# A minibinder on the helical surface of MoxR3

The chemical problem at this site on MoxR3, from Actinomycetes, is a mixed surface. Leucines and alanines on neighbouring helices lie among glutamine, histidine, aspartate and arginine side chains, so a binder has to cover nonpolar ground while accommodating polar groups close by.

Target sequence, possibly one domain of the protein: MHEDVLHYVVSLANATRHHPQVAVGASPRAELDLVQLSRARALLLGRDYVIPEDVKELATAAVAHRITLRPEMWVRKIAGADVVSELLRRLPVPRISGT

Starting design, an 89-residue minibinder: SEEVRERFIKRLEKYKKNPDFSPIIRQRLEELIEALKKGDKRLILKAFIRLLVEAEKERREGHHKVSEEILEIVRELSDFLIKNHRDIL

Predicted starting complex, target first:
């Protein structure tokens, strides 16, 4: 896997750990799951390499259940998936294709 | 190999019998099994994504055990694809 894509996965997990609505952020296990799922997606799309789109498309499924929100968010019915979606919109996306 | 694919399919058939899985989850597993038998990458991807959708739905409904069981199946599929992609794809 390209180093920049791996850094993107790590950056997403790290952002969950520092998000103000999150009590317990994503673990290294969530990072490994996201990498594995992203590799599978790439292979099914005819690639032997992962691009940021693979990570973005799988991030909610791989990460959202691995974070615990602060109790006040539970009352507001905010889900882990909402936090992950927000982070995906804000985090810089690495540029892999081209030079 | 064909033997590894057949063993994986048999394992999916066993998972399909899980009494905690709804009919829709069983249908998604059947779709995956058929896609694997055909070796059709687009159908396998469709089934892969649909299982992730069901896992998220179960989690939002508070069915965390069922959601995790679906995710374990998806992780097993991912491992299988990574190790055997030339035989399947």
């Amino acid at each position: 896997m390209h180093e920049d894509v791996l850094h993107y996965v790590v950056s997403l997990a790290n952002a969950t750990r520092h998000h103000p609505q999150v009590a317990v952020g994503a673990s290294p296990r969530a990072e490994l799951d996201l990498v594995q799922l992203s590799r599978a997606r790439a292979l099914l799309l005819g690639r032997d390499y992962v691009i940021p789109e693979d990570v973005k498309e799988l991030a909610t499924a791989a990460v959202a259940h691995r974070i615990t929100l602060r109790p006040e968010m539970w009352v507001r019915k905010i889900a882990g998936a909402d936090v992950v979606s927000e982070l995906l919109r804000r985090l810089p996306v690495p540029r892999i294709s081209g030079t | 190999s064909e033997e590894v694919r057949e063993r994986f399919i048999k394992r999916l058939e066993k998972y399909k019998k899980n009494p905690d899985f709804s009919p829709i989850i069983r249908q998604r597993l059947e779709e995956l099994i058929e896609a694997l038998k055909k070796g059709d990458k687009r159908l396998i991807l469709k089934a892969f994504i649909r299982l992730l959708v069901e896992a998220e739905k179960e989690r939002r409904e508070g069915h965390h055990k069922v959601s995790e069981e679906i995710l374990e199946i998806v992780r097993e599929l991912s491992d299988f694809l990574i190790k055997n992609h030339r035989d399947i794809l």

Each reported effect rests on a computed assessment of a predicted interface, so neither structures nor outcomes are measured. A script chooses the edits, all in the binder, and each variant is compared with the parent, the best design up to that point.

The starting design presents its helices 3 and 4. Binder I44, L45, F48, L81 and L89 gather around target L44, I82 and H85 meet target L43, and R59 and L71 flank target H65.

## The leucine patch and its charged border

The first variant combines F to K at position 48 with R to Q at position 75. The predicted effect is strongly negative, and no reliable complex emerges. In the parent, F48 lies against target L37, A40, L44 and L58, while R75 forms a salt bridge with target D33. Putting a charged lysine among those leucines is a plausible cause, although the two edits are not separated.

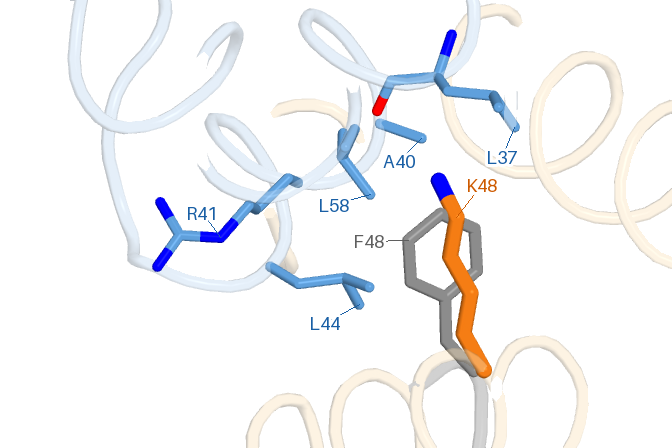
F to K at position 48, laid onto the parent's pose near target L37, A40, L44 and L58, with the old side chain gray, the new one orange and target residues blue. The close-ups each come from a single predicted structure, whose polar contacts are dashed; the description keeps to bonds found in a majority of the models.

R to W at position 75, together with I to R at position 82, ranks far worse. The binder cannot be placed with confidence. Tryptophan gives up the charge that pairs with target D33, and arginine replaces an isoleucine resting on target Q36, R39 and L43. Bulk at 75, or a new positive charge beside target R39, could be responsible.

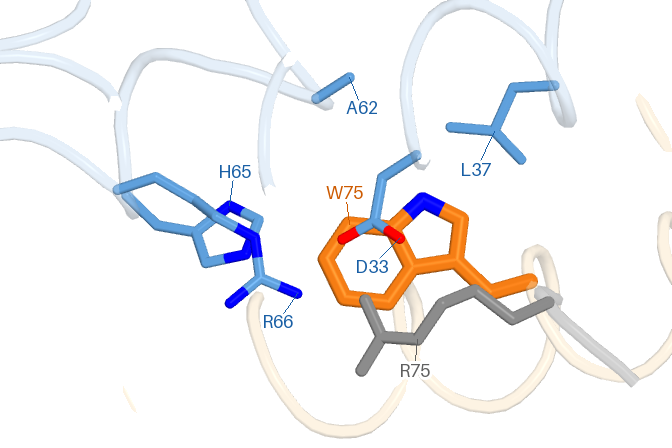
R to W at position 75, with target D33, L37, A62, H65 and R66.

## Between target H65 and L37

R to N at position 59 outperforms the parent in silico. Both side chains touch target H65, and the new contacts arise elsewhere: binder R60 forms a salt bridge with target D82, and binder V74 and S78 reach target L37. A shorter, neutral residue may let the helices settle more closely. This variant becomes the parent.

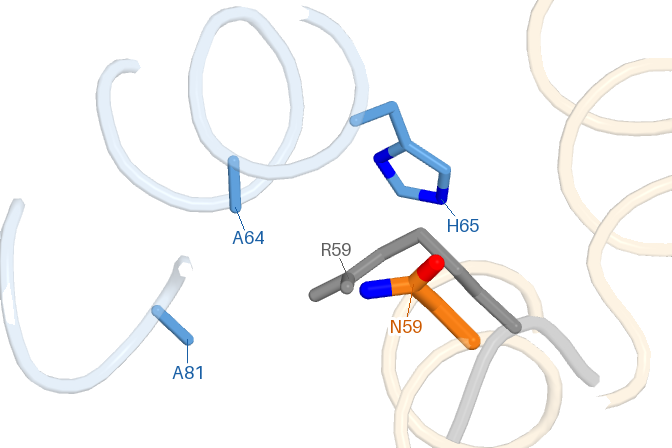
R to N at position 59, with target A64, H65 and A81.

With S to I at position 78, the predicted loss is large. Isoleucine keeps serine's contacts with target Q36 and L37 and adds A40. However, the salt bridges from binder R60 to target D82 and from binder E68 to target R66 disappear, as does the contact of V74 with target L37. The branched side chain probably takes too much room, shifting the helix at the expense of distant interactions.

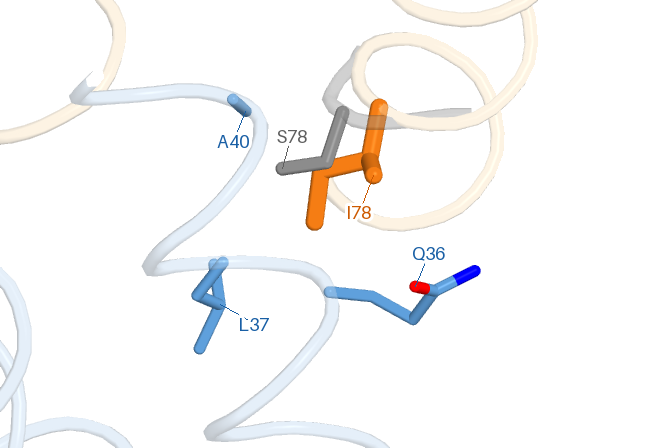
S to I at position 78, with target Q36, L37 and A40.

L to Y at position 52 also underperforms by a wide margin in silico. Leucine touches target A61, whereas tyrosine extends to L37 and A62 and hydrogen-bonds to the A62 backbone. Meanwhile, binder F48 leaves target L58, N59 leaves target H65, and R60 loses its salt bridge. The ring seems to win local contacts by unseating the rest of helix 3.

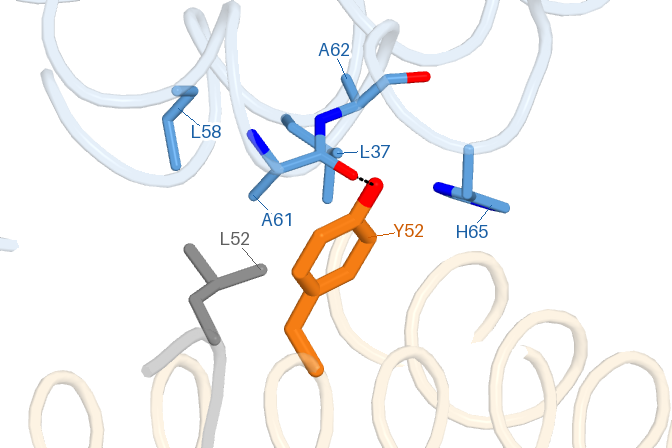
L to Y at position 52, with target L37, L58, A61, A62 and H65.

Pairing S to Q at position 67 with R to Y at position 75 leaves the ranking about level. The serine's hydrogen bond to target H65 dwindles to a glancing contact. Tyrosine forfeits the salt bridge with target D33, but lies against D33 and L37 and retains the backbone hydrogen bond to target Q36. Position 75 apparently can do without a positive charge. The parent is kept.

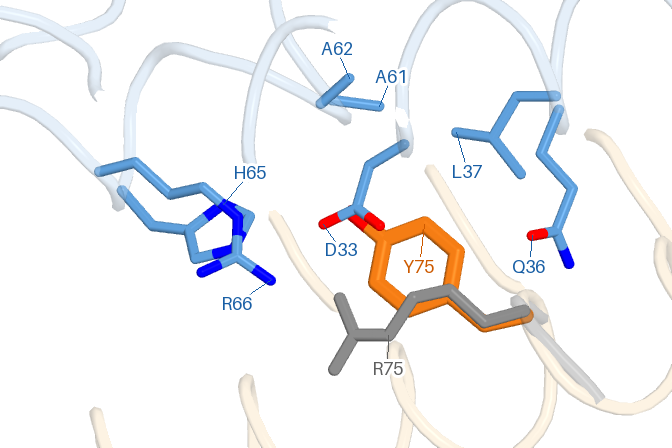
R to Y at position 75, with target D33, Q36, L37, A61, A62, H65 and R66.

## The surfaces around target A61 and D33

E to V at position 56 and L to M at position 71 together bring a predicted gain. Glutamate touches target A81, while valine turns to target T60 and A61. Methionine keeps the contact with target H65 and also reaches A61. Binder N59 now hydrogen-bonds to the backbone of target A81, and R60 to target S85, although F48 loses target L37 and A40. Better nonpolar cover of A61 is a reasonable explanation, but neither edit can be credited alone. Both are carried forward.

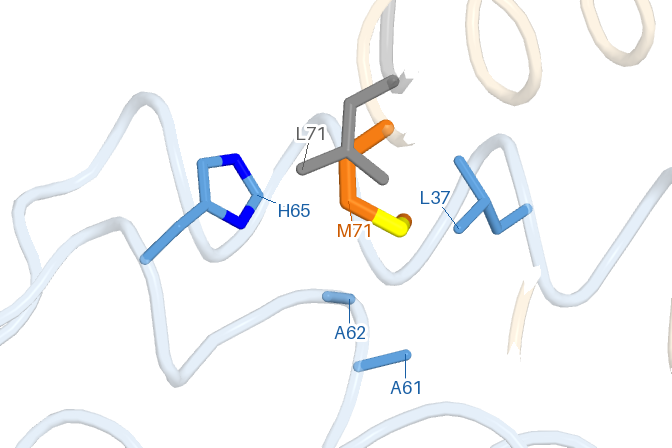
L to M at position 71, with target L37, A61, A62 and H65.

For V to T at position 56 with R to V at position 75, the predicted effect is positive. Threonine only grazes target T60, A61 and A81. In this parent, R75 sits near the like charge of target R29 and lacks its earlier salt bridge. Valine removes that charge, nestles against target D33 and L37, and preserves the backbone hydrogen bond to Q36. Binder F48 regains target L37, N59 meets target A64, and S78 hydrogen-bonds to target Q36. Relief of repulsion may contribute, though the edits come as a pair. This variant is the new parent.

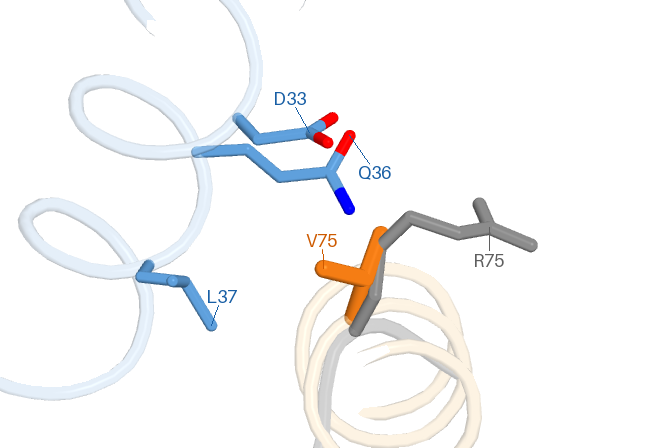
R to V at position 75, with target D33, Q36 and L37.

## Target Q36 and the periphery

S to A at position 78 has a neutral predicted effect. Alanine still touches target L37, but the hydrogen bonds to target Q36 from the serine and from the V75 backbone both vanish. Set beside the isoleucine result, this suggests that small size matters more at 78 than a hydroxyl group. Serine stays.

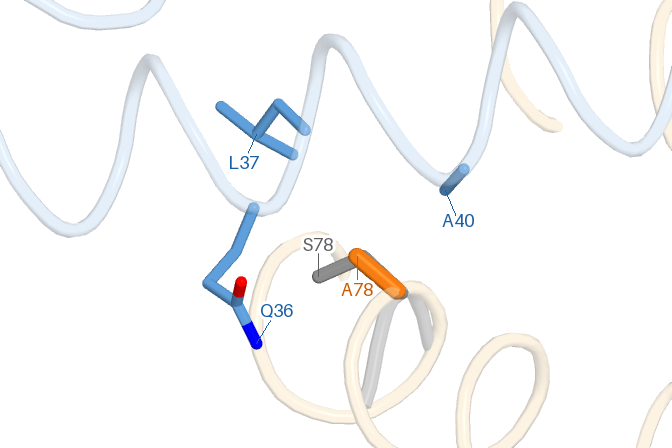
S to A at position 78, with target Q36, L37 and A40.

K to E at position 83 ranks about the same as the parent and is not retained. Neither residue makes a lasting contact with the target, which is consistent with tolerance of a charge reversal. Target Q36 exchanges its hydrogen bonds with binder V75 and S78 for one with D79, so its partners seem interchangeable.

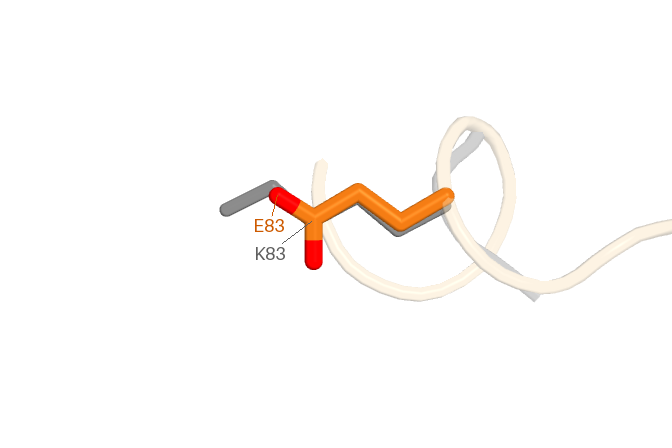
K to E at position 83, with no target residue near enough to be drawn.

The combination of K to R at position 41 and T to V at position 56 gives no appreciable predicted change. Arginine lies along target L44 as lysine does, and valine restores fuller contact with target T60 and A61. The parent stands. Since valine and threonine look comparable at 56, the earlier gain more likely comes from V75, though the accompanying edit at 41 leaves some doubt.

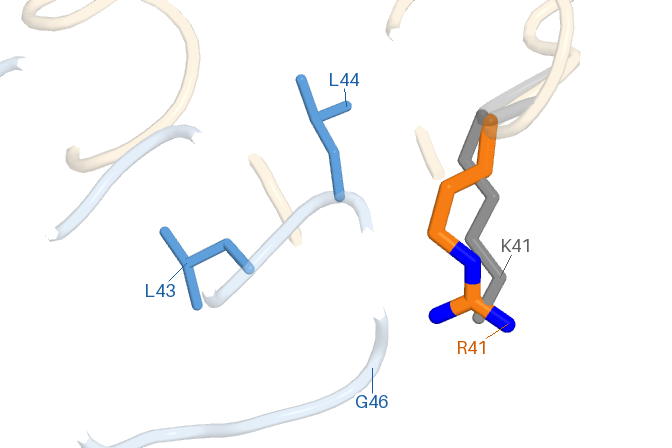
K to R at position 41, with target L43, L44 and G46.

S to A at position 78, this time with D to N at position 79, ties with the parent in silico. Alanine again lets go of target Q36 and keeps L37. Asparagine hydrogen-bonds to Q36, which the aspartate only brushes. That bond brings no evident advantage over the alanine edit alone, and neither edit is carried forward.

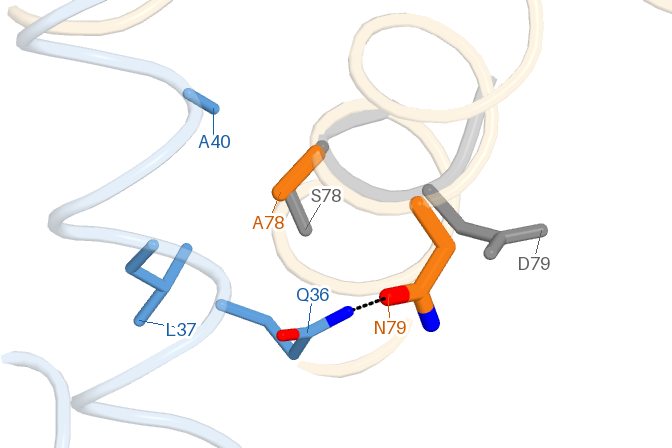
S to A at position 78 and D to N at position 79, with target Q36, L37 and A40.

## Along the leucine patch from target L44 to L37

S to W at position 78 with L to N at position 89 produces a large predicted loss. No dependable binding arrangement remains. In the parent, S78 sits close against target Q36 and L37, and L89 touches target L44. Crowding by tryptophan would agree with the isoleucine result, but the polar replacement at 89 may also contribute.

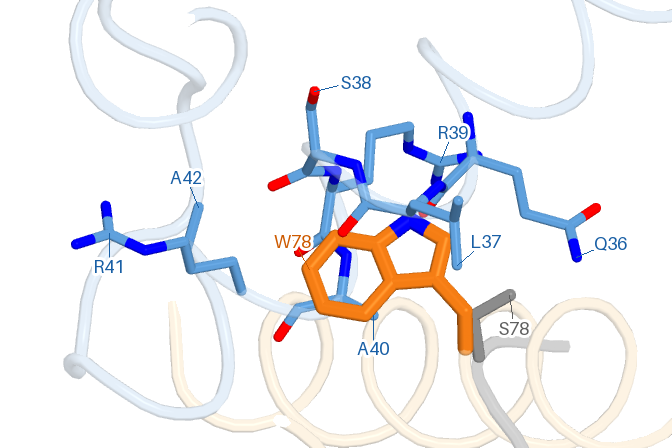
S to W at position 78, laid onto the parent's pose, with target Q36, L37, R39 and A40 among the residues drawn.

A variant carrying K to E at position 41 and D to Y at position 79 ranks far worse. Glutamate still touches target L44, and tyrosine leans on target Q36. Binder V75 and S78 lose their hydrogen bonds to Q36, and L89 leaves target L44. Similar Q36 bonds are lost harmlessly in other variants, so the contacts do not explain the size of the drop or separate the charge reversal from the added ring.

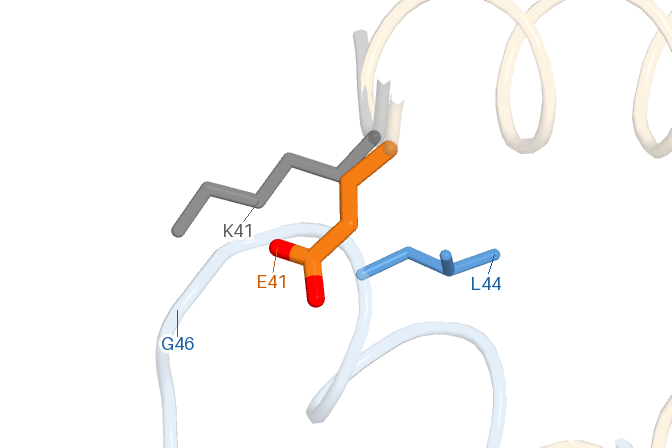
K to E at position 41, with target L44 and G46.

When L to V at position 81 accompanies H to Y at position 85, the predicted effect is sharply negative. The complex has no well-defined placement. The parent's L81 contacts target L44, and its H85 contacts target L43. Valine may be too short to fill the leucine's space, or tyrosine too long for the histidine's.

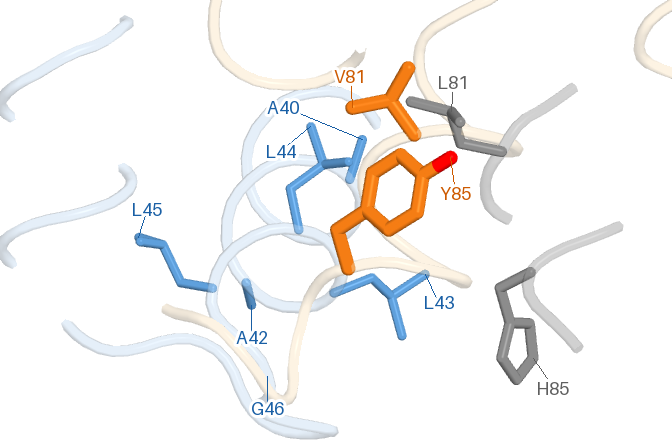
L to V at position 81 and H to Y at position 85, laid onto the parent's pose, with target A40, L43, L44 and L45 among the residues drawn.

K to R at position 41 plus L to S at position 89 makes little difference in silico, and the parent is kept. Arginine maintains the contact with target L44, serine has no persistent target partner, and binder L52 picks up target L58. The terminal leucine thus appears dispensable, which points toward tryptophan as the main problem in the variant that changes 78 and 89 together.

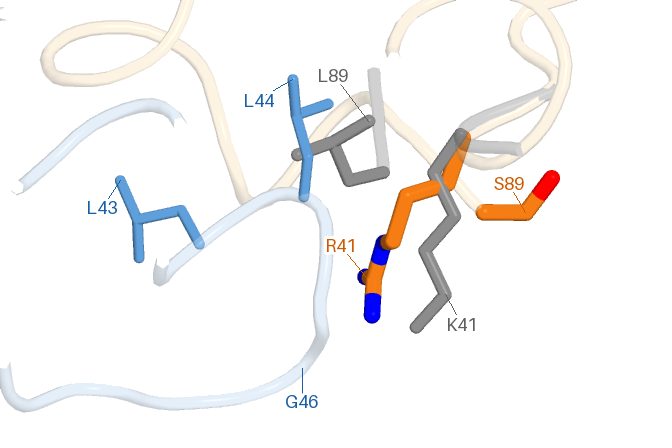
K to R at position 41 and L to S at position 89, with target L43, L44 and G46.

V to E at position 75 incurs a large predicted loss. Valine's contacts with target D33 and L37 and its backbone hydrogen bond to Q36 give way to a faint touch on target H65. Binder N59 also loses target A64. A carboxylate is probably repelled by D33 and poorly suited to the nonpolar L37 surface.

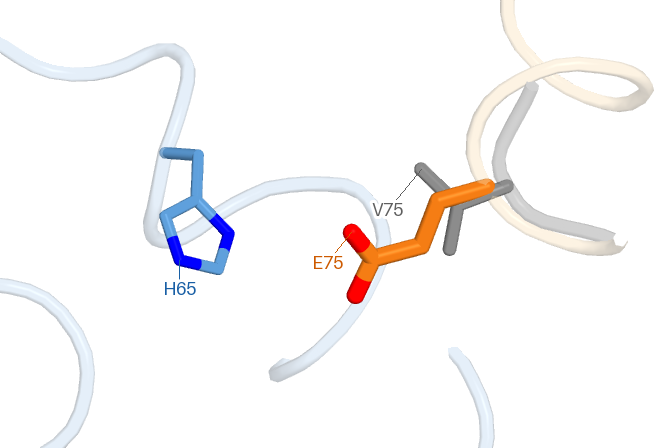
V to E at position 75, with the old binder laid onto the new pose and target H65 drawn.

## What the site asks of a binder

The best design overall carries T56, N59, M71 and V75. It ranks far better than the starting design, and its interface is predicted with confidence.

Final sequence: SEEVRERFIKRLEKYKKNPDFSPIIRQRLEELIEALKKGDKRLILKAFIRLLVEATKENREGHHKVSEEIMEIVVELSDFLIKNHRDIL

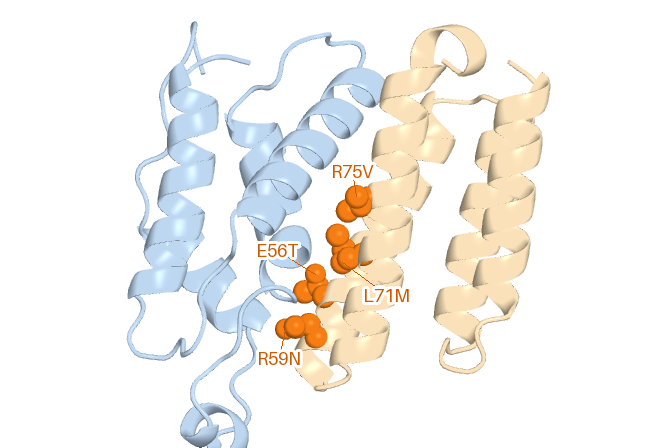
The whole final complex, with the target pale blue, the binder pale orange and the side chains that differ from the start as orange spheres.

The predictions favor nonpolar cover of the target's leucines. Binder I44, L45 and L81 surround target L44, F48 meets target L37 and L58, and I82 and H85 cover target L43. Variants that alter 48, 81, 82 or 85 fare badly, although each carries another edit. Around target A61, the favored arrangement is leucine at 52, flexible methionine at 71, and threonine or valine at 56.

At the polar edge, the predictions favor a short, neutral asparagine at 59, which in the final design hydrogen-bonds to the backbone of target G80 and A81. Beside it, binder R60 pairs with target D82 and S85. Position 75 is best served by a compact, uncharged residue against target D33 and L37, and position 78 by serine or alanine. Positions 83 and 89 appear more permissive, and 41 accepts lysine or arginine.

The clearest things to avoid are a negative charge at 75 and added bulk at 52 or 78, where extra local contacts come with predicted losses across the interface.